# Substitutions in a minibinder for a STAS/SEC14 domain-containing protein

The target is a STAS/SEC14 domain-containing protein.

Target sequence: MKRVKDIPFFKNIKEIREYQFGAFYFFDGLVIAEINAGATFGWEMAKRAIEAAQDVFGKDMPIAYISNRVNEYHVVPADWAKFYANRNQLNFYSVVGHTTGSFASLVMERMFFKKSIKQFTDLEEAISWSLEQLKDHGEKTKGPKH

Starting binder: MTEKELENLLSKIRQARELTRLYNAAIRITREAAKKYGISKEIVKEMEKDQKETYLEIYKEIMESNQ

In silico complex, binder last:
Amino acid sequence: MKRVKDIPFFKNIKEIREYQFGAFYFFDGLVIAEINAGATFGWEMAKRAIEAAQDVFGKDMPIAYISNRVNEYHVVPADWAKFYANRNQLNFYSVVGHTTGSFASLVMERMFFKKSIKQFTDLEEAISWSLEQLKDHGEKTKGPKH
Amino acid sequence: MTEKELENLLSKIRQARELTRLYNAAIRITREAAKKYGISKEIVKEMEKDQKETYLEIYKEIMESNQ
């Protein structure tokens, strides 16, 4: 599993925000999150990422968000529903990798993710897709999503 | 039925029971989150539809697997 700092795209980095639970990497219109091993990820952490993106890009700029799952971590189950409910506020949301582990973990991920969030196995593919969506969004539709 | 065939069937039944528990948990979590966060009934209905479709897909995968 590649880390964002270890790929050539990292030369385009605009800002990095590091927390005890993980790091967020900001590129023009794109946020990549790498959560630390053993952390519990929830809506509060995602909200901080959204707020940080708004500080960096402004509230009206469309944002693509990639969760790069280089480490195993836990997601608060109730917060999956919150992510689903807010999926349209992040114009384009994708995940690289899968929760590894028990049958239960894989089932719960599919119950909340499979139909609402784009999944990739390769970080550079997720980045290319996200940038294409941002470009197409700017060319095809001028209306805000929110 | 051979002993191997019986063990395979029993394994599938155990997985299907676990899947059913997890599906019911996903439904409960969704409804609790809706109450906690004020998620609209329309979004909850959409989520539960997706969860049921996912349940049926995984059930089929379990029953069709080579175990």

All structures and binding effects described here were computed, not observed in an experiment.

## 1. E18S, I29F and I58T

The binder bearing these substitutions was predicted to engage the target about as tightly as the starting design, which remained the incumbent. On the binder's first helix, S18 kept contact with target F103, while F29 held onto target P77 but traded A78 and F112 for M108. On the second helix, T58 exchanged packing against target V107 and R110 for a hydrogen bond to R110.

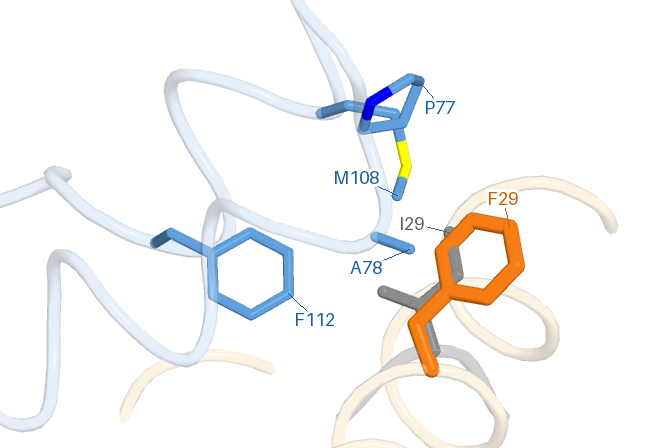
I29F near target P77, A78, M108 and F112, with the old side chain gray, the new one orange and target residues blue. Throughout, dashed lines are the polar contacts of just the one model drawn; only those that persist from model to model count as bonds in the text.

## 2. I29F and D50E

This pair was a probable wash and was not kept. F29 again lay against target P77 and M108. The longer E50 preserved the hydrogen bond to target Y84 and shifted from K115 to K114, while binder E53 lost its salt bridge to K115.

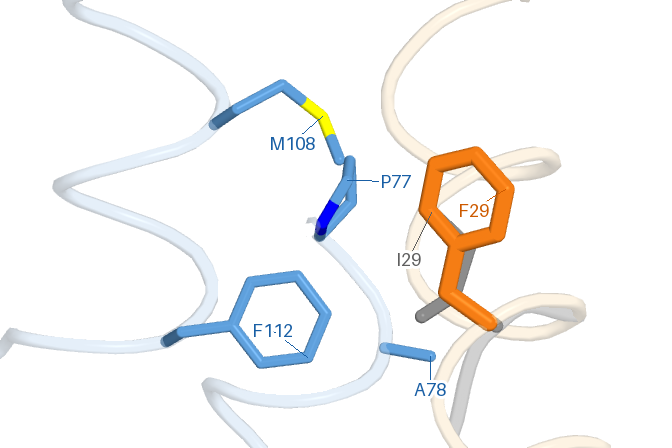
I29F with target P77, A78, M108 and F112.

## 3. Y23F and D50S

Predicted affinity came back flat, so the incumbent stayed. F23 touched target M111 as tyrosine had, suggesting that the hydroxyl mattered little. The short S50 gave up the hydrogen bond to target Y84 and only grazed K114, at no evident net cost.

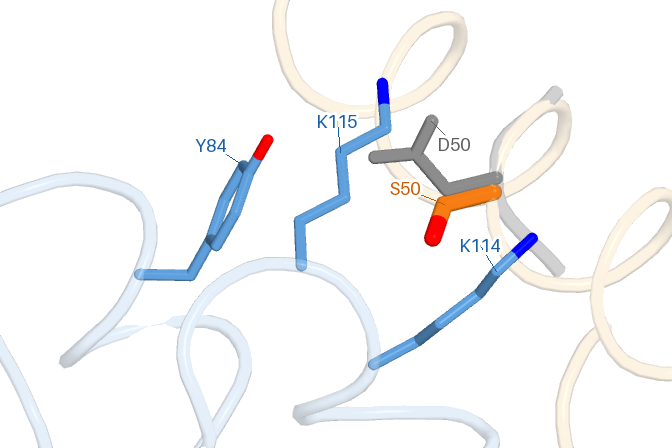
D50S with target Y84, K114 and K115.

## 4. E18Y, E53S and E57K

Computed affinity stood level with that of the incumbent, which was retained. Y18 still met target F103, and binder Q15 joined it. Replacing the second-helix glutamates removed their salt bridges to target R110, K114 and K115. Such exposed pairs compete with water, which may be why they seemed dispensable.

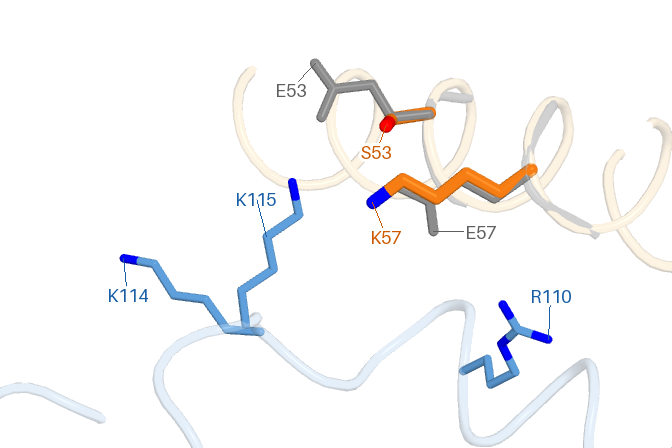
E57K and E53S with target R110, K114 and K115.

## 5. L22F and E57F

In the model, this variant performed like the incumbent and was set aside. F22 occupied leucine's patch of target F103, A104, V107 and M108, but binder L19 and A26 lost contact with V107 and M108, respectively. F57 rested against target R110 instead of forming salt bridges.

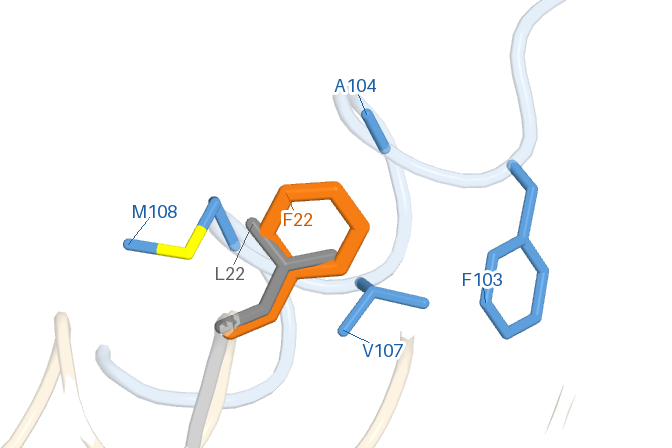
L22F with target F103, A104, V107 and M108.

## 6. I29M, M47V and Q51Y

This binder was expected to hold the target less tightly than the incumbent and was dropped. M29 touched target P77 and M108. On the second helix, the shorter V47 kept target Y84 but lost A81 and F112, and Y51 added F112. Binder A26 came away from target M108 and F112, perhaps a sign of poorer seating.

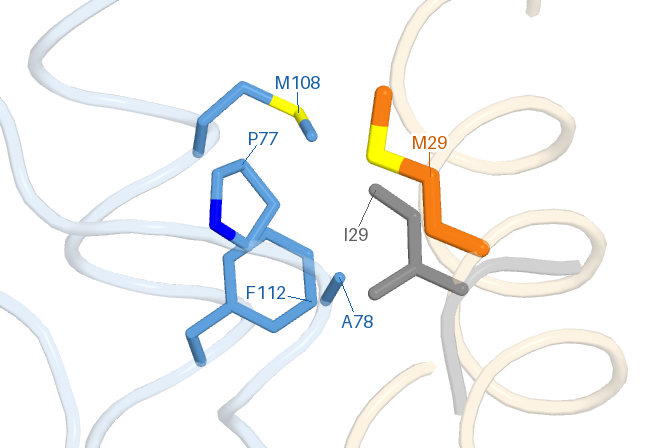
I29M with target P77, A78, M108 and F112.

## 7. K41P and D50E

The prediction was another wash, leaving the incumbent in place. Binder position 41 had no lasting target contact as lysine or proline. E50 again kept the hydrogen bond to target Y84 and left K115, so acid length seemed unimportant here.

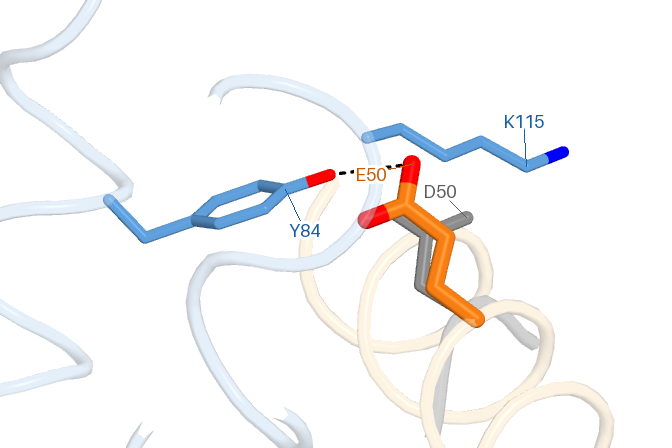
D50E with target Y84 and K115.

## 8. I43E, M47Q and Q51A

Predicted affinity went up, and this variant became the incumbent. All three sites lay on the second helix. E43 traded packing against target Y84 and A85 for a salt bridge with R87. Q47 left target A81 but kept Y84 and F112, and its amide hydrogen-bonded to the backbone of M111, which A51 now only brushed.

Binder I29 also moved from target P77 and A78 to W80 and A81. The new polar pairings plausibly helped, though no substitution was tested alone.

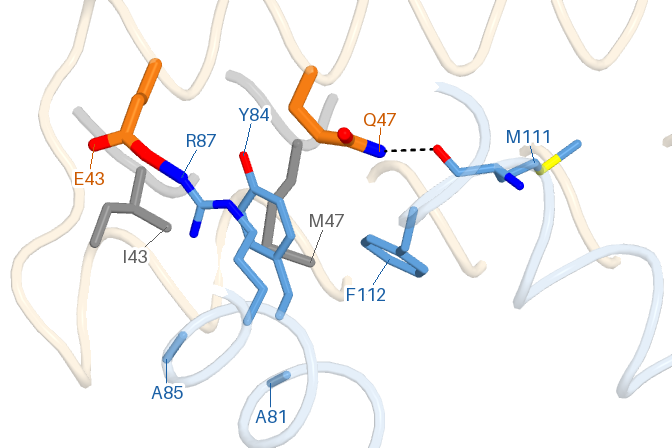
M47Q and I43E with target A81, Y84, A85, R87, M111 and F112.

## 9. L22F, I39N and I62Y

Modelled affinity fell below the incumbent's, and the variant was discarded. F22 lost target M108, while Y62 kept F103. In the binder's loop, polar N39 gave up isoleucine's packing against target Y84 and A85, and nearby binder Y37 lost A81 and K82. Since L22F had been tolerated in variant 5, the loop was a reasonable suspect.

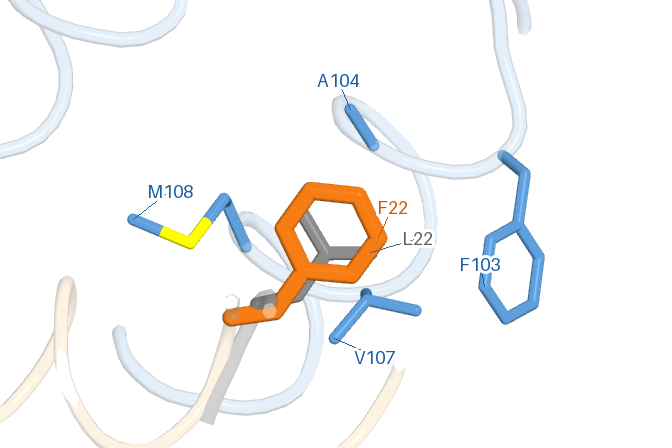
L22F with target F103, A104, V107 and M108.

## 10. L22I and I39V

This binder was predicted to outperform the incumbent and replaced it. I22 kept target F103, A104, V107 and M108, and V39 kept Y84 and A85. Elsewhere, binder I29 gained target M108 and binder A33 gained Y84, although A26 lost M111. These branched hydrophobic residues may have let the surfaces settle together more snugly.

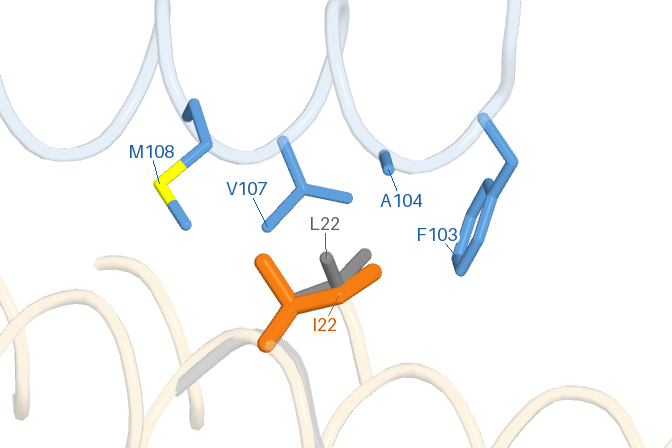
L22I with target F103, A104, V107 and M108.

## 11. Q15E, I29T and T54G

This variant was predicted to bind far less tightly and was rejected. It could not be placed reliably on the target, so its contacts were unknown. Previously, binder Q15 had skimmed target F103, I29 had contacted W80, A81, M108 and F112, and T54 had contacted R110 and M111. Threonine offers less hydrophobic surface than isoleucine, and glycine destabilizes helices, so either could have contributed.

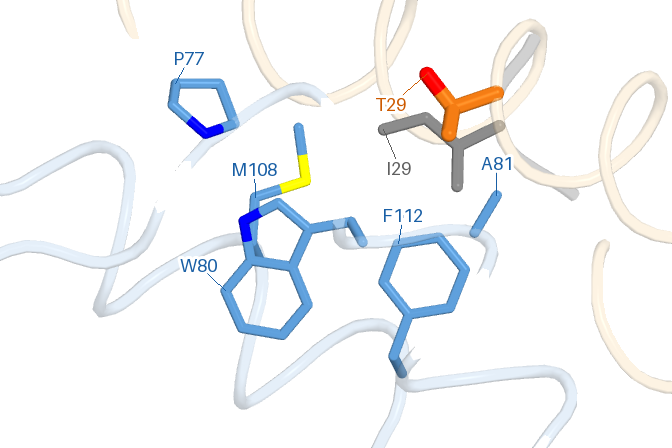
I29T, with the variant overlaid on the earlier design's pose, near target P77, W80, A81, M108 and F112.

## 12. V39A and I58L

These substitutions were a probable impairment and were not carried forward. A39 seemed too short to reach target Y84 and A85, and binder A33 also lost Y84. L58 kept target V107 but left R110, as did the salt bridge from binder E57.

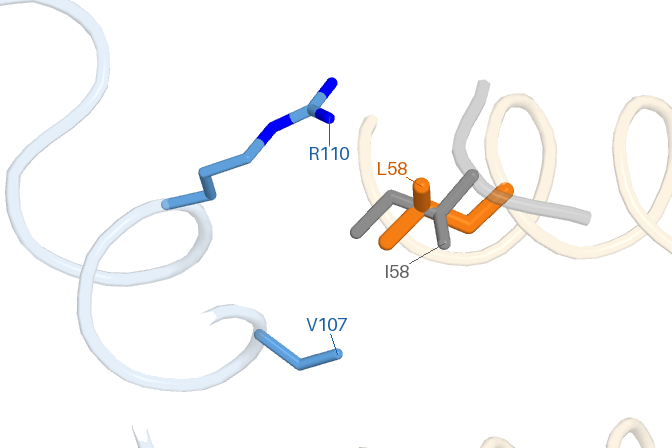
I58L with target V107 and R110.

## 13. Y23H, E32I and Y55F

Computed affinity was about unchanged, and the incumbent held. H23 retained target M111 and I32 retained A81, while F55 loosened its contact with M111. These sites appeared tolerant of different chemistry.

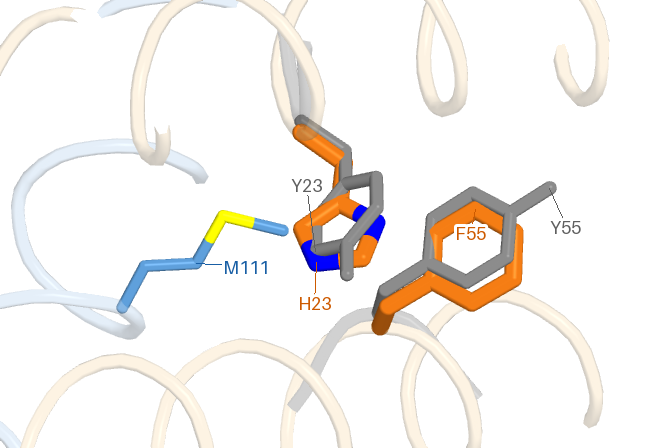
Y23H and Y55F with target M111.

## 14. A26I and E32R

Expected affinity stood below the incumbent's, so neither substitution was kept. On the first helix, I26 added target M108 and M111 to alanine's contact with F112, but binder I29 lost M108, and R32 lost A81. The extra bulk at 26 may have crowded its neighbor.

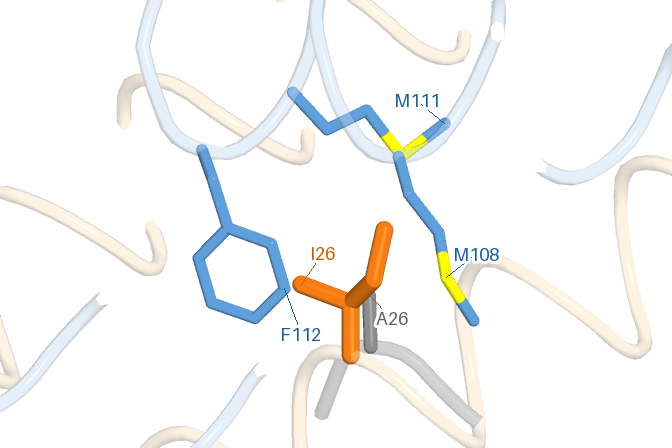
A26I with target M108, M111 and F112.

## 15. E18S and I29F

This binder outperformed the incumbent in the prediction and took its place. S18 stayed against target F103. F29 kept isoleucine's contacts with target W80, A81, M108 and F112 and added A78, while binder E43 gained a backbone hydrogen bond to target Y84.

Both substitutions had appeared in variant 1, alongside I58T, without net benefit. There the ring had met only P77 and M108, so the intervening changes may have positioned it better.

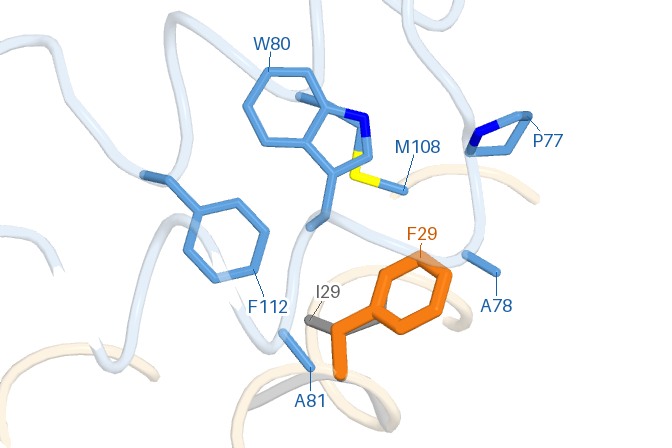
I29F with target P77, A78, W80, A81, M108 and F112.

## 16. Y37I and E43F

This binder was predicted to engage the target far less tightly and was dropped. Tyrosine at the end of the first helix had covered target A81, K82 and A85, whereas I37 only skirted A85 and N86. F43 lay against target Y84 and A85 but gave up the R87 salt bridge and the backbone hydrogen bond. Binder F29 lost target W80, A81 and F112, suggesting that the disruption spread.

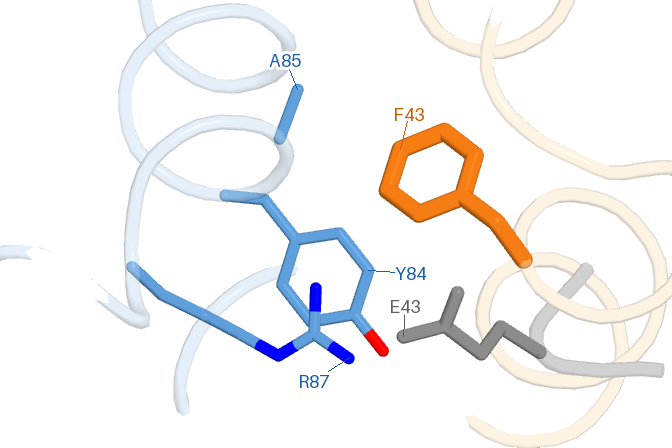
E43F with target Y84, A85 and R87.

## What the predictions favor

The best design was variant 15, predicted to bind far better than the start. It carried E18S, L22I, I29F, I39V, I43E, M47Q and Q51A.

Final binder: MTEKELENLLSKIRQARSLTRIYNAAIRFTREAAKKYGVSKEEVKEQEKDAKETYLEIYKEIMESNQ

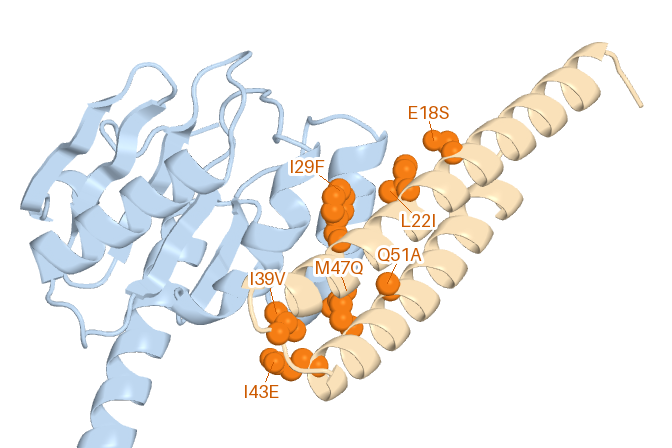
The final complex, with the target pale blue, the binder pale orange and changed side chains as orange spheres.

The predictions favor a hydrophobic face on the binder's first helix: isoleucine at 22 against target F103, A104, V107 and M108, a small residue at 26, and phenylalanine at 29 against W80, A81, M108 and F112. Binder Y37 and V39 extend this coverage to target K82, Y84 and A85. On the second helix, they favor glutamate at 43 for target R87 and glutamine at 47 for the M111 backbone, together with alanine at 51. Binder positions 18, 23, 50, 53 and 57 appear more forgiving.

Since substitutions always came in groups, the warnings are tentative. The predictions argue against a polar or very small residue at 39, added bulk at 26, threonine at 29 combined with glycine at 54, and giving up Y37 and E43 together.